Mutating an antibody against a HigB family toxin

The target, a type II toxin-antitoxin HigB family toxin from Truepera: MNVVAPRTLRAFWEKHPHAETPLRDWLKLMQGSSFTNFSKLREVFPSADYVAAQELSIFNIGGNKYRLVTFIRYTSQTVFIKRVMTHAEYTRWNAQRRP

The starting antibody Fv: VH: QVQLQQPGAELVKPGASVKLSCKASGYTFTYYIMNWVKQRPGQGLEWIGNITPEFGRINYNERFKSKATLTVDTSSSTAYMQLSSLTSDDSAVYYCARTSEDTEGIDYWGQGTLVTVSA VL: EIVMTQAAPSVPVTPGESVSISCRSSKSLLSGNGNNYLYWFLQRPGQSPQLLIYRASNRFSGVPDRFSGSGSGTAFTLRISRVEAEDVGVYYCLQGLELPYTFGAGTKLELK

Folding the sequences together gives this model.
């Protein structure tokens, strides 16, 4: 899949150095794969969550430490990185987007 | 400021090949997808394909898969498209154009290279 | 492959008038996230295309507010209020939903 704006990943791991290796591993796996839908994606990323209302795919990075929020357009094989957050940041962000 | 620099023109003979360049500046080349688009004189636009510079991952429009070869040189921030076995139907302006996360699509275009195939 | 249709090959206009340009797709461009992956470009004479509207209704940076996009699903409209001489050129729609990306044939905006 073609990943747009991996700059967001670099900016995050410069502030959170322990995130670098798992984000680079995610990036390598994502760019080396051609998923056709979320079900196929979950075979490689079993802990990934899907938010249907916004078509967001959310990955657990470094166990439960970090959350990676993406938009995946399978019909164009493109992944857009929306946010990278700590677990605490994700909890706040997720609470704000519900209503 | 985002800029995509392309040579203005290329004159080539039928049956030859040409390698078109697109030099990127004003952004980090390896973080964005580069697209190529064909425009024949007085006609519309055709998407040829795109390439992810960091890993060289390519998607081709099936109509151009045997005609075009996309490559990159990340050290010079330059995308390339080679067109092979040129015919008069390949005479066109060829653009490079970037995909952005903000628009989730093509936003900035190069100035285009006019390829003229003549005997 | 999604076919993009711009039924009008040209539209004559007098400066100061408002004009609308239509684009239709053979398949819905509406994603489950509520976005329509429809893009509008202007190509002025002798220039490369430039982005005007992304995702059907969002103006790109630096685009005057007299340009607006509307529509959803399979039918889309670019509106230009108070047309200026610099607005002449060919307007293209593009679907960015699925590969291969496909353009409409273009609509030429001409001064009367």
């Amino acid at each position: 899949m073609n990943v747009v704006a991996p700059r967001t990943l670099r900016a995050f791991w410069e502030k959170h150095p322990h995130a670098e290796t798992p984000l680079r591993d995610w990036l390598k796996l994502m760019q080396g794969s051609s998923f056709t839908n979320f079900s196929k994606l979950r075979e490689v990323f079993p802990s990934a969550d899907y938010v249907a209302a916004q078509e967001l795919s959310i990955f657990n990075i470094g166990g439960n430490k970090y959350r990676l929020v993406t938009f995946i357009r399978y019909t164009s094989q493109t992944v857009f990185i929306k946010r990278v957050m700590t677990h605490a940041e994700y909890t706040r962000w997720n609470a704000q987007r519900r209503p | 400021q985002v800029q995509l620099q392309q040579p203005g023109a290329e004159l080539v003979k039928p049956g030859a090949s040409v390698k078109l360049s697109c030099k990127a500046s004003g952004y980090t080349f390896t973080y964005y997808i580069m697209n190529w688009v064909k425009q024949r004189p007085g006609q519309g636009l055709e998407w040829i394909g795109n390439i992810t510079p960091e890993f060289g991952r390519i998607n081709y429009n099936e109509r151009f898969k045997s005609k075009a070869t996309l490559t990159v040189d990340t050290s010079s921030s330059t995308a390339y498209m080679q067109l092979s076995s040129l015919t008069s139907d390949d005479s066109a302006v060829y653009y490079c154009a970037r995909t952005s996360e903000d628009t989730e699509g093509i936003d900035y275009w190069g100035q285009g290279t006019l390829v003229t195939v003549s005997a | 492959e999604i076919v993009m249709t711009q039924a009008a090959p040209s539209v004559p206009v007098t400066p100061g008038e408002s004009v609308s340009i239509s684009c239709r797709s053979s398949k819905s461009l509406l994603s489950g996230n509520g976005n329509n992956y429809l893009y509008w470009f202007l190509q002025r004479p002798g220039q490369s295309p430039q982005l005007l509207i992304y995702r059907a209704s969002n103006r790109f940076s630096g685009v005057p507010d007299r340009f607006s996009g509307s529509g959803s699903g399979t039918a889309f409209t670019l509106r230009i209020s108070r047309v200026e001489a610099e607005d002449v050129g060919v307007y293209y729609c593009l679907q960015g939903l699925e590969l291969p990306y496909t353009f409409g044939a273009g609509t030429k905006l001409e001064l009367k």

The site spans the target's N-terminal residues M1 to A5, helix residues P6, R7, R10 and Q31, a loop and strand around E55, and the stretch from F71 to K82. Antibody residues carry a VH or VL label and are numbered sequentially along each chain; unlabelled residues belong to the target. All structures and outcomes here are computed, with no affinity measurements behind them. Each variant is built on and compared with the template, the best design so far.

We begin with VH R57Y + VL S31H. VH R57, in CDR-H2, lies against M1 and N2 and hydrogen bonds to N2 and S34; VL S31, in CDR-L1, hydrogen bonds to E55. The pair is predicted to be helpful and becomes the template. The tyrosine stays against M1 and hydrogen bonds to S34 and Q77, while the histidine rests on E55 and F71. Rings offering both packing surface and polar atoms may suit these mixed patches, though neither mutation can be credited alone.

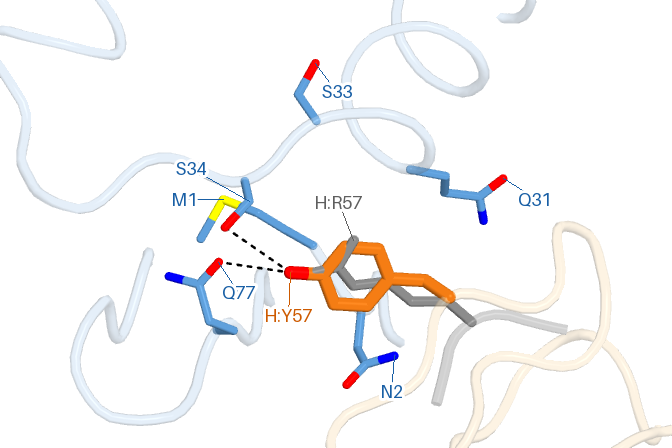
VH R57Y near target M1, N2, S34 and Q77, with the old side chain gray, the new one orange and target residues blue. The close-ups each come from a single predicted structure, whose polar contacts are dashed; the text follows the consensus of the predictions, so the two can differ.

Next comes VH N50L + VH E54M. In CDR-H2, VH N50 only grazes N2, and VH E54 grazes R10 and Q31. The prediction is that this is very harmful. The methionine reaches L27 and the leucine adds little, while VH Y57 loses its hydrogen bonds to S34 and Q77. Replacing polar side chains with greasy ones may unsettle the loop.

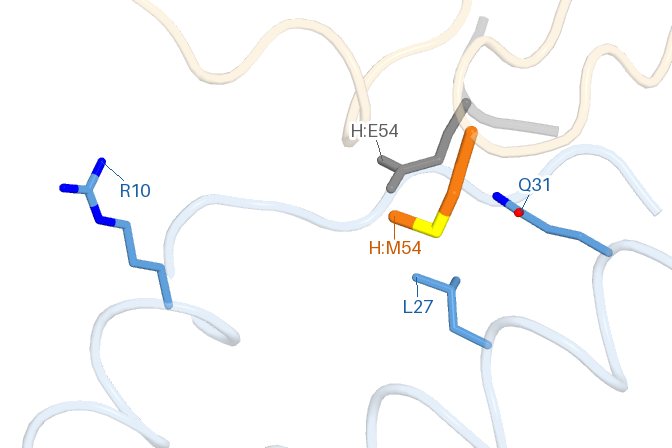
VH E54M with target R10, L27 and Q31.

VL G32R replaces a CDR-L1 glycine that scarcely meets E55. It is predicted to be harmless but no improvement, so the template stands. The arginine does form a salt bridge with E55; perhaps the cost of ordering and desolvating a long side chain cancels the gain.

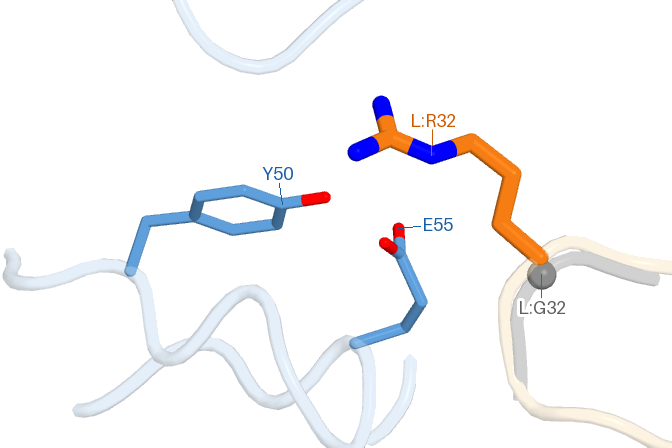
VL G32R with target Y50 and E55.

In CDR-L3, VL Y101K removes a tyrosine that hydrogen bonds to R73 and leans on S76. This change is predicted to be severely harmful. The lysine makes neither contact and brings a positive charge close to R73, so repulsion probably compounds the loss.

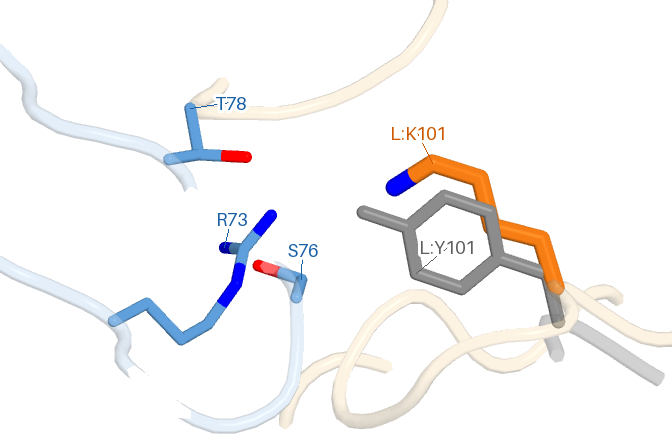
VL Y101K with target R73, S76 and T78.

The following variant is VH E101F + VL L99T. VH E101, in CDR-H3, touches A5 and forms a salt bridge with R7; VL L99 lies on S76 and makes a backbone hydrogen bond with T75. Together the mutations are predicted to be harmful. The threonine keeps the leucine's contacts, and the phenylalanine settles against P6, F80, I81 and K82. That extra packing may not repay the lost charge pair.

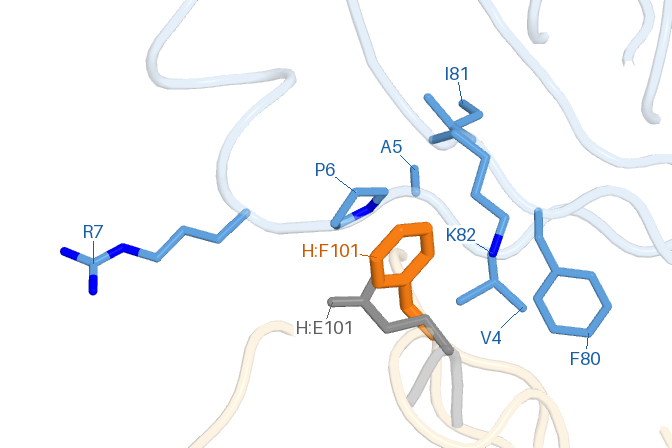
VH E101F with target A5, P6, R7, F80, I81 and K82.

VH I33H + VL G96S alters a CDR-H1 isoleucine seated on N2 and V4 and a CDR-L3 glycine whose backbone hydrogen bonds to R73. The combination is predicted to be very harmful. The complex cannot be modelled reliably, so there are no new contacts to interpret. Either position may be too snug for its replacement.

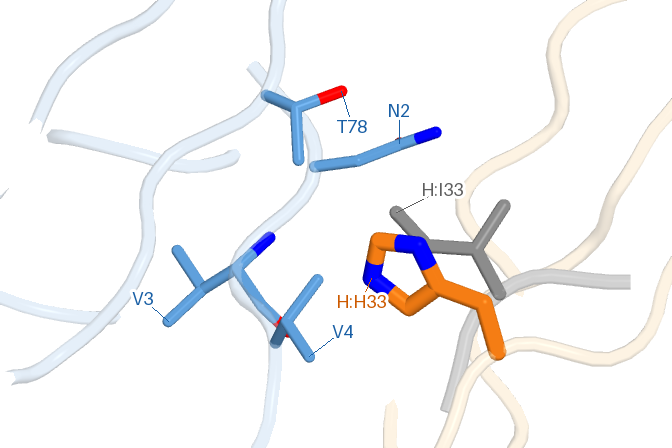
VH I33H with target N2, V3, V4 and T78.

In VH Y32H + VL L97S, the original tyrosine packs against V4 and the leucine's backbone hydrogen bonds to T75. The predicted effect is harmful. The serine preserves the backbone bond, but the histidine hardly reaches V4. Thinner hydrophobic cover there is one plausible cause, although the leucine side chain may also matter.

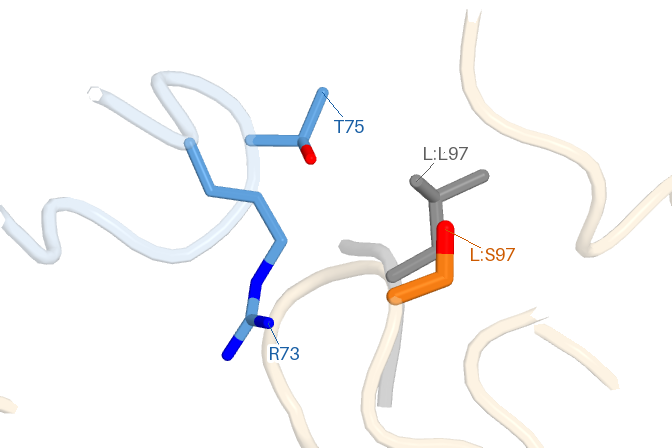
VL L97S with target R73 and T75.

VL N33S + VL Y101H changes the asparagine lying on F71 and revisits the tyrosine that meets R73 and S76. These mutations are predicted to be strongly harmful. Both smaller side chains merely brush the target, and the hydrogen bond from this position to R73 disappears. Like the earlier lysine, histidine apparently cannot reproduce the tyrosine's fit, though here the serine may share the blame.

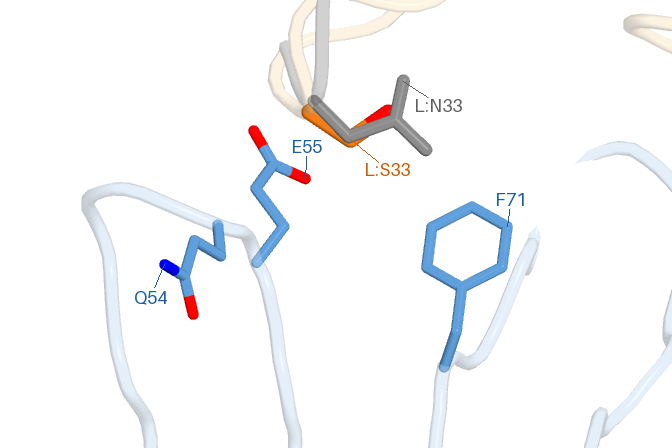
VL N33S with target Q54, E55 and F71.

VH T99Y enlarges a CDR-H3 threonine that makes only glancing contact with V4 and F80. It is predicted to be harmful. The tyrosine packs on both and hydrogen bonds to R73, but VL Y101 loses its own bond to R73 and VL Y37 comes off F71. The new ring seems to displace existing contacts.

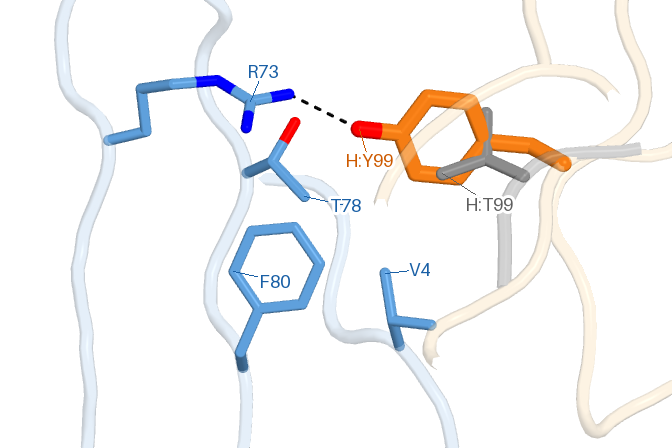
VH T99Y with target V4, R73, T78 and F80.

Now consider VL Y37E + VL L99T. VL Y37, in CDR-L1, rests against F71 and R73, and VL L99 meets T75 and S76. The pair is predicted to be highly harmful, and no trustworthy binding geometry emerges. Since the threonine kept its contacts in the earlier variant, losing the aromatic ring is the likelier cause, but this is not isolated.

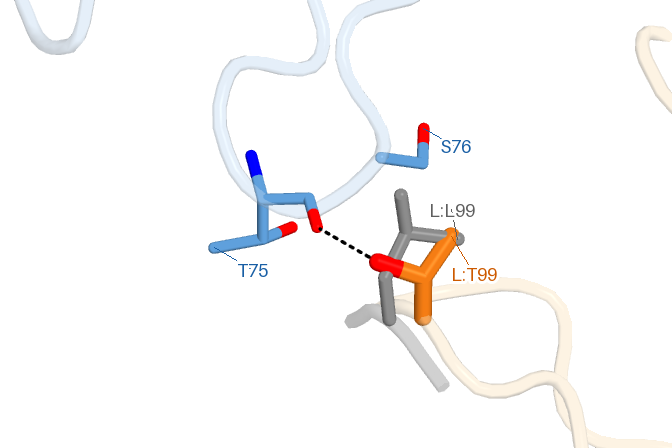
VL L99T with target T75 and S76.

VH Y31D changes a CDR-H1 tyrosine that lies across P6, R7 and R10, hydrogen bonds to R10 and pairs with A5 backbone to backbone. The mutation is predicted to be helpful and joins the template. The aspartate keeps the A5 bond, forms a salt bridge with R10 and hydrogen bonds to the R7 backbone. Meanwhile VH E101 switches its salt bridge from R7 to K82, and VH N50 gains a hydrogen bond to N2. A short acid likely suits the start of this arginine-bearing helix, where backbone NH groups are exposed.

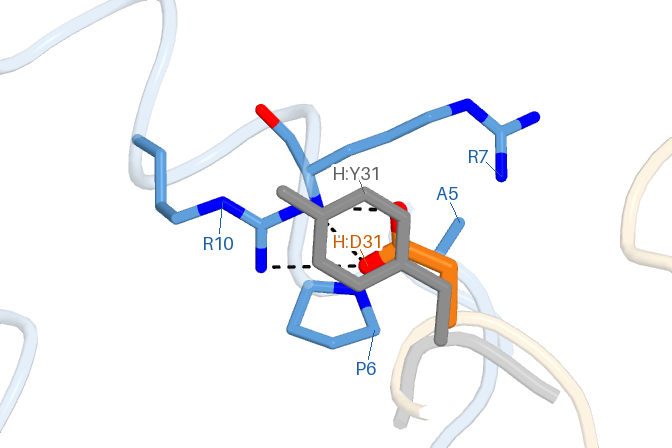
VH Y31D with target A5, P6, R7 and R10.

VH D31E lengthens that aspartate, the partner of A5, P6, R7 and R10, by one carbon. The longer acid is predicted to be harmful. It retains those contacts, yet VH E101 loses its hold on K82. Charge alone seems insufficient: the added length may shift the neighbouring loop.

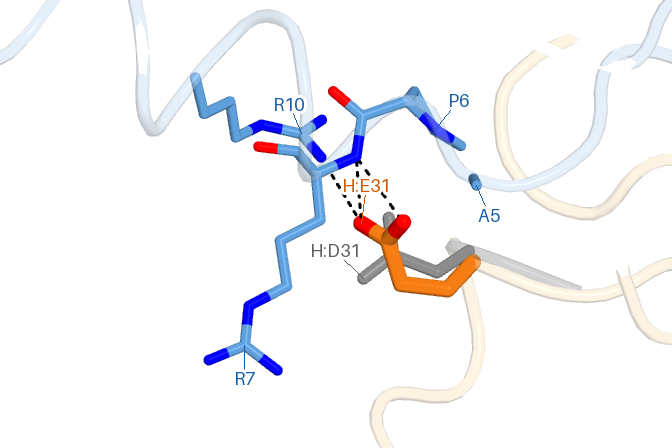
VH D31E with target A5, P6, R7 and R10.

VH D31Q + VH F55Y replaces the same aspartate, salt-bridged to R10, along with a CDR-H2 phenylalanine that rests on Q31. For this pair the prediction is harmful. The tyrosine adds contact with K28, while the glutamine keeps the bonds to the A5 and R7 backbones but loses the salt bridge. This fits a preference for a short acid, although the tyrosine's effect cannot be separated.

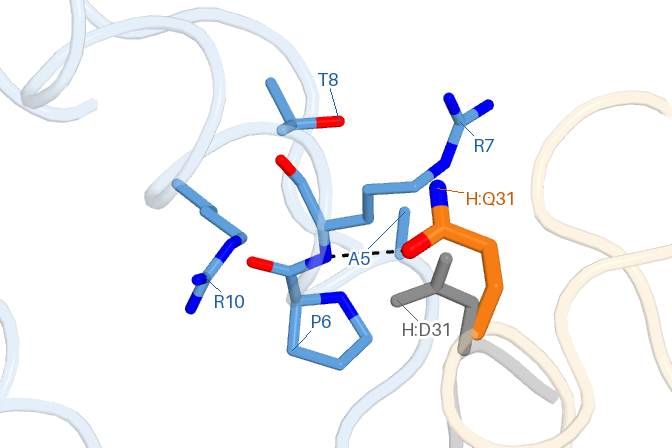
VH D31Q with target A5, P6, R7 and R10.

In VH E104Q + VL N33V, the CDR-H3 glutamate starts out packed on F71 and F80, with a salt bridge to K82 and a backbone hydrogen bond to R73; the asparagine lies against E55 and F71. The variant is predicted to be harmful. Glutamine keeps the packing and backbone bond but cannot form the salt bridge, and valine leaves F71, making a backbone hydrogen bond to E55. Either loss could be responsible.

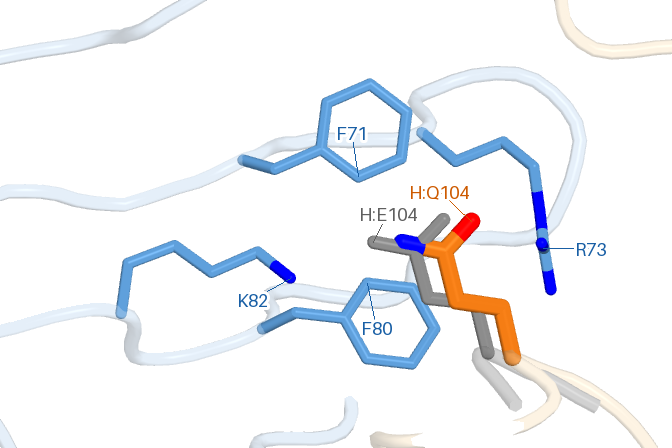
VH E104Q with target F71, R73, F80 and K82.

VH E104D shortens that same glutamate, which spans F71, R73, F80 and K82. This small change is predicted to be very harmful. The aspartate still pairs with K82 but no longer reaches F71, and VH E101 turns from K82 back to R7. Taken with the glutamine variant, this suggests that the position needs reach as well as charge.

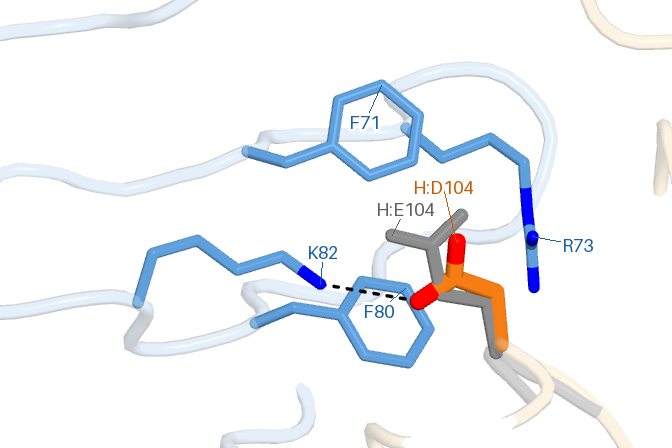
VH E104D with target F71, R73, F80 and K82.

The best design carries VH Y31D + VH R57Y + VL S31H. It is predicted to bind far better than the starting antibody, and its interface is modelled with confidence.

Its sequence: VH: QVQLQQPGAELVKPGASVKLSCKASGYTFTDYIMNWVKQRPGQGLEWIGNITPEFGYINYNERFKSKATLTVDTSSSTAYMQLSSLTSDDSAVYYCARTSEDTEGIDYWGQGTLVTVSA VL: EIVMTQAAPSVPVTPGESVSISCRSSKSLLHGNGNNYLYWFLQRPGQSPQLLIYRASNRFSGVPDRFSGSGSGTAFTLRISRVEAEDVGVYYCLQGLELPYTFGAGTKLELK

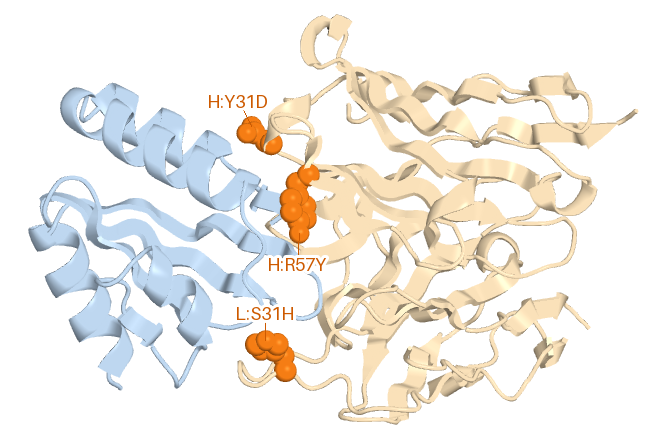
The whole final complex, with the target pale blue, the antibody pale orange and side chains that differ from the start as orange spheres.

Against this target, the predictions favor acids of particular lengths facing the basic residues: aspartate at VH 31 for R10 and the start of the helix, and glutamates at VH 101 and VH 104 for K82, with the latter also covering F71 and F80. Around F71 and R73 they favor keeping VL Y37, VL Y101 and VL N33, while the CDR-L3 backbone bonds to R73 and T75. At the target's N-terminus they favor hydrophobic cover of V4 by VH I33 and polar partners for N2. Tyrosine at VH 57 and histidine at VL 31 are favored as a pair.

The predictions argue against a positive charge beside R73, a bulky ring at VH 99, greasy replacements at VH 50 and VH 54 together, and swapping aspartate and glutamate at VH 31 or VH 104. A new contact is best judged together with whatever it displaces.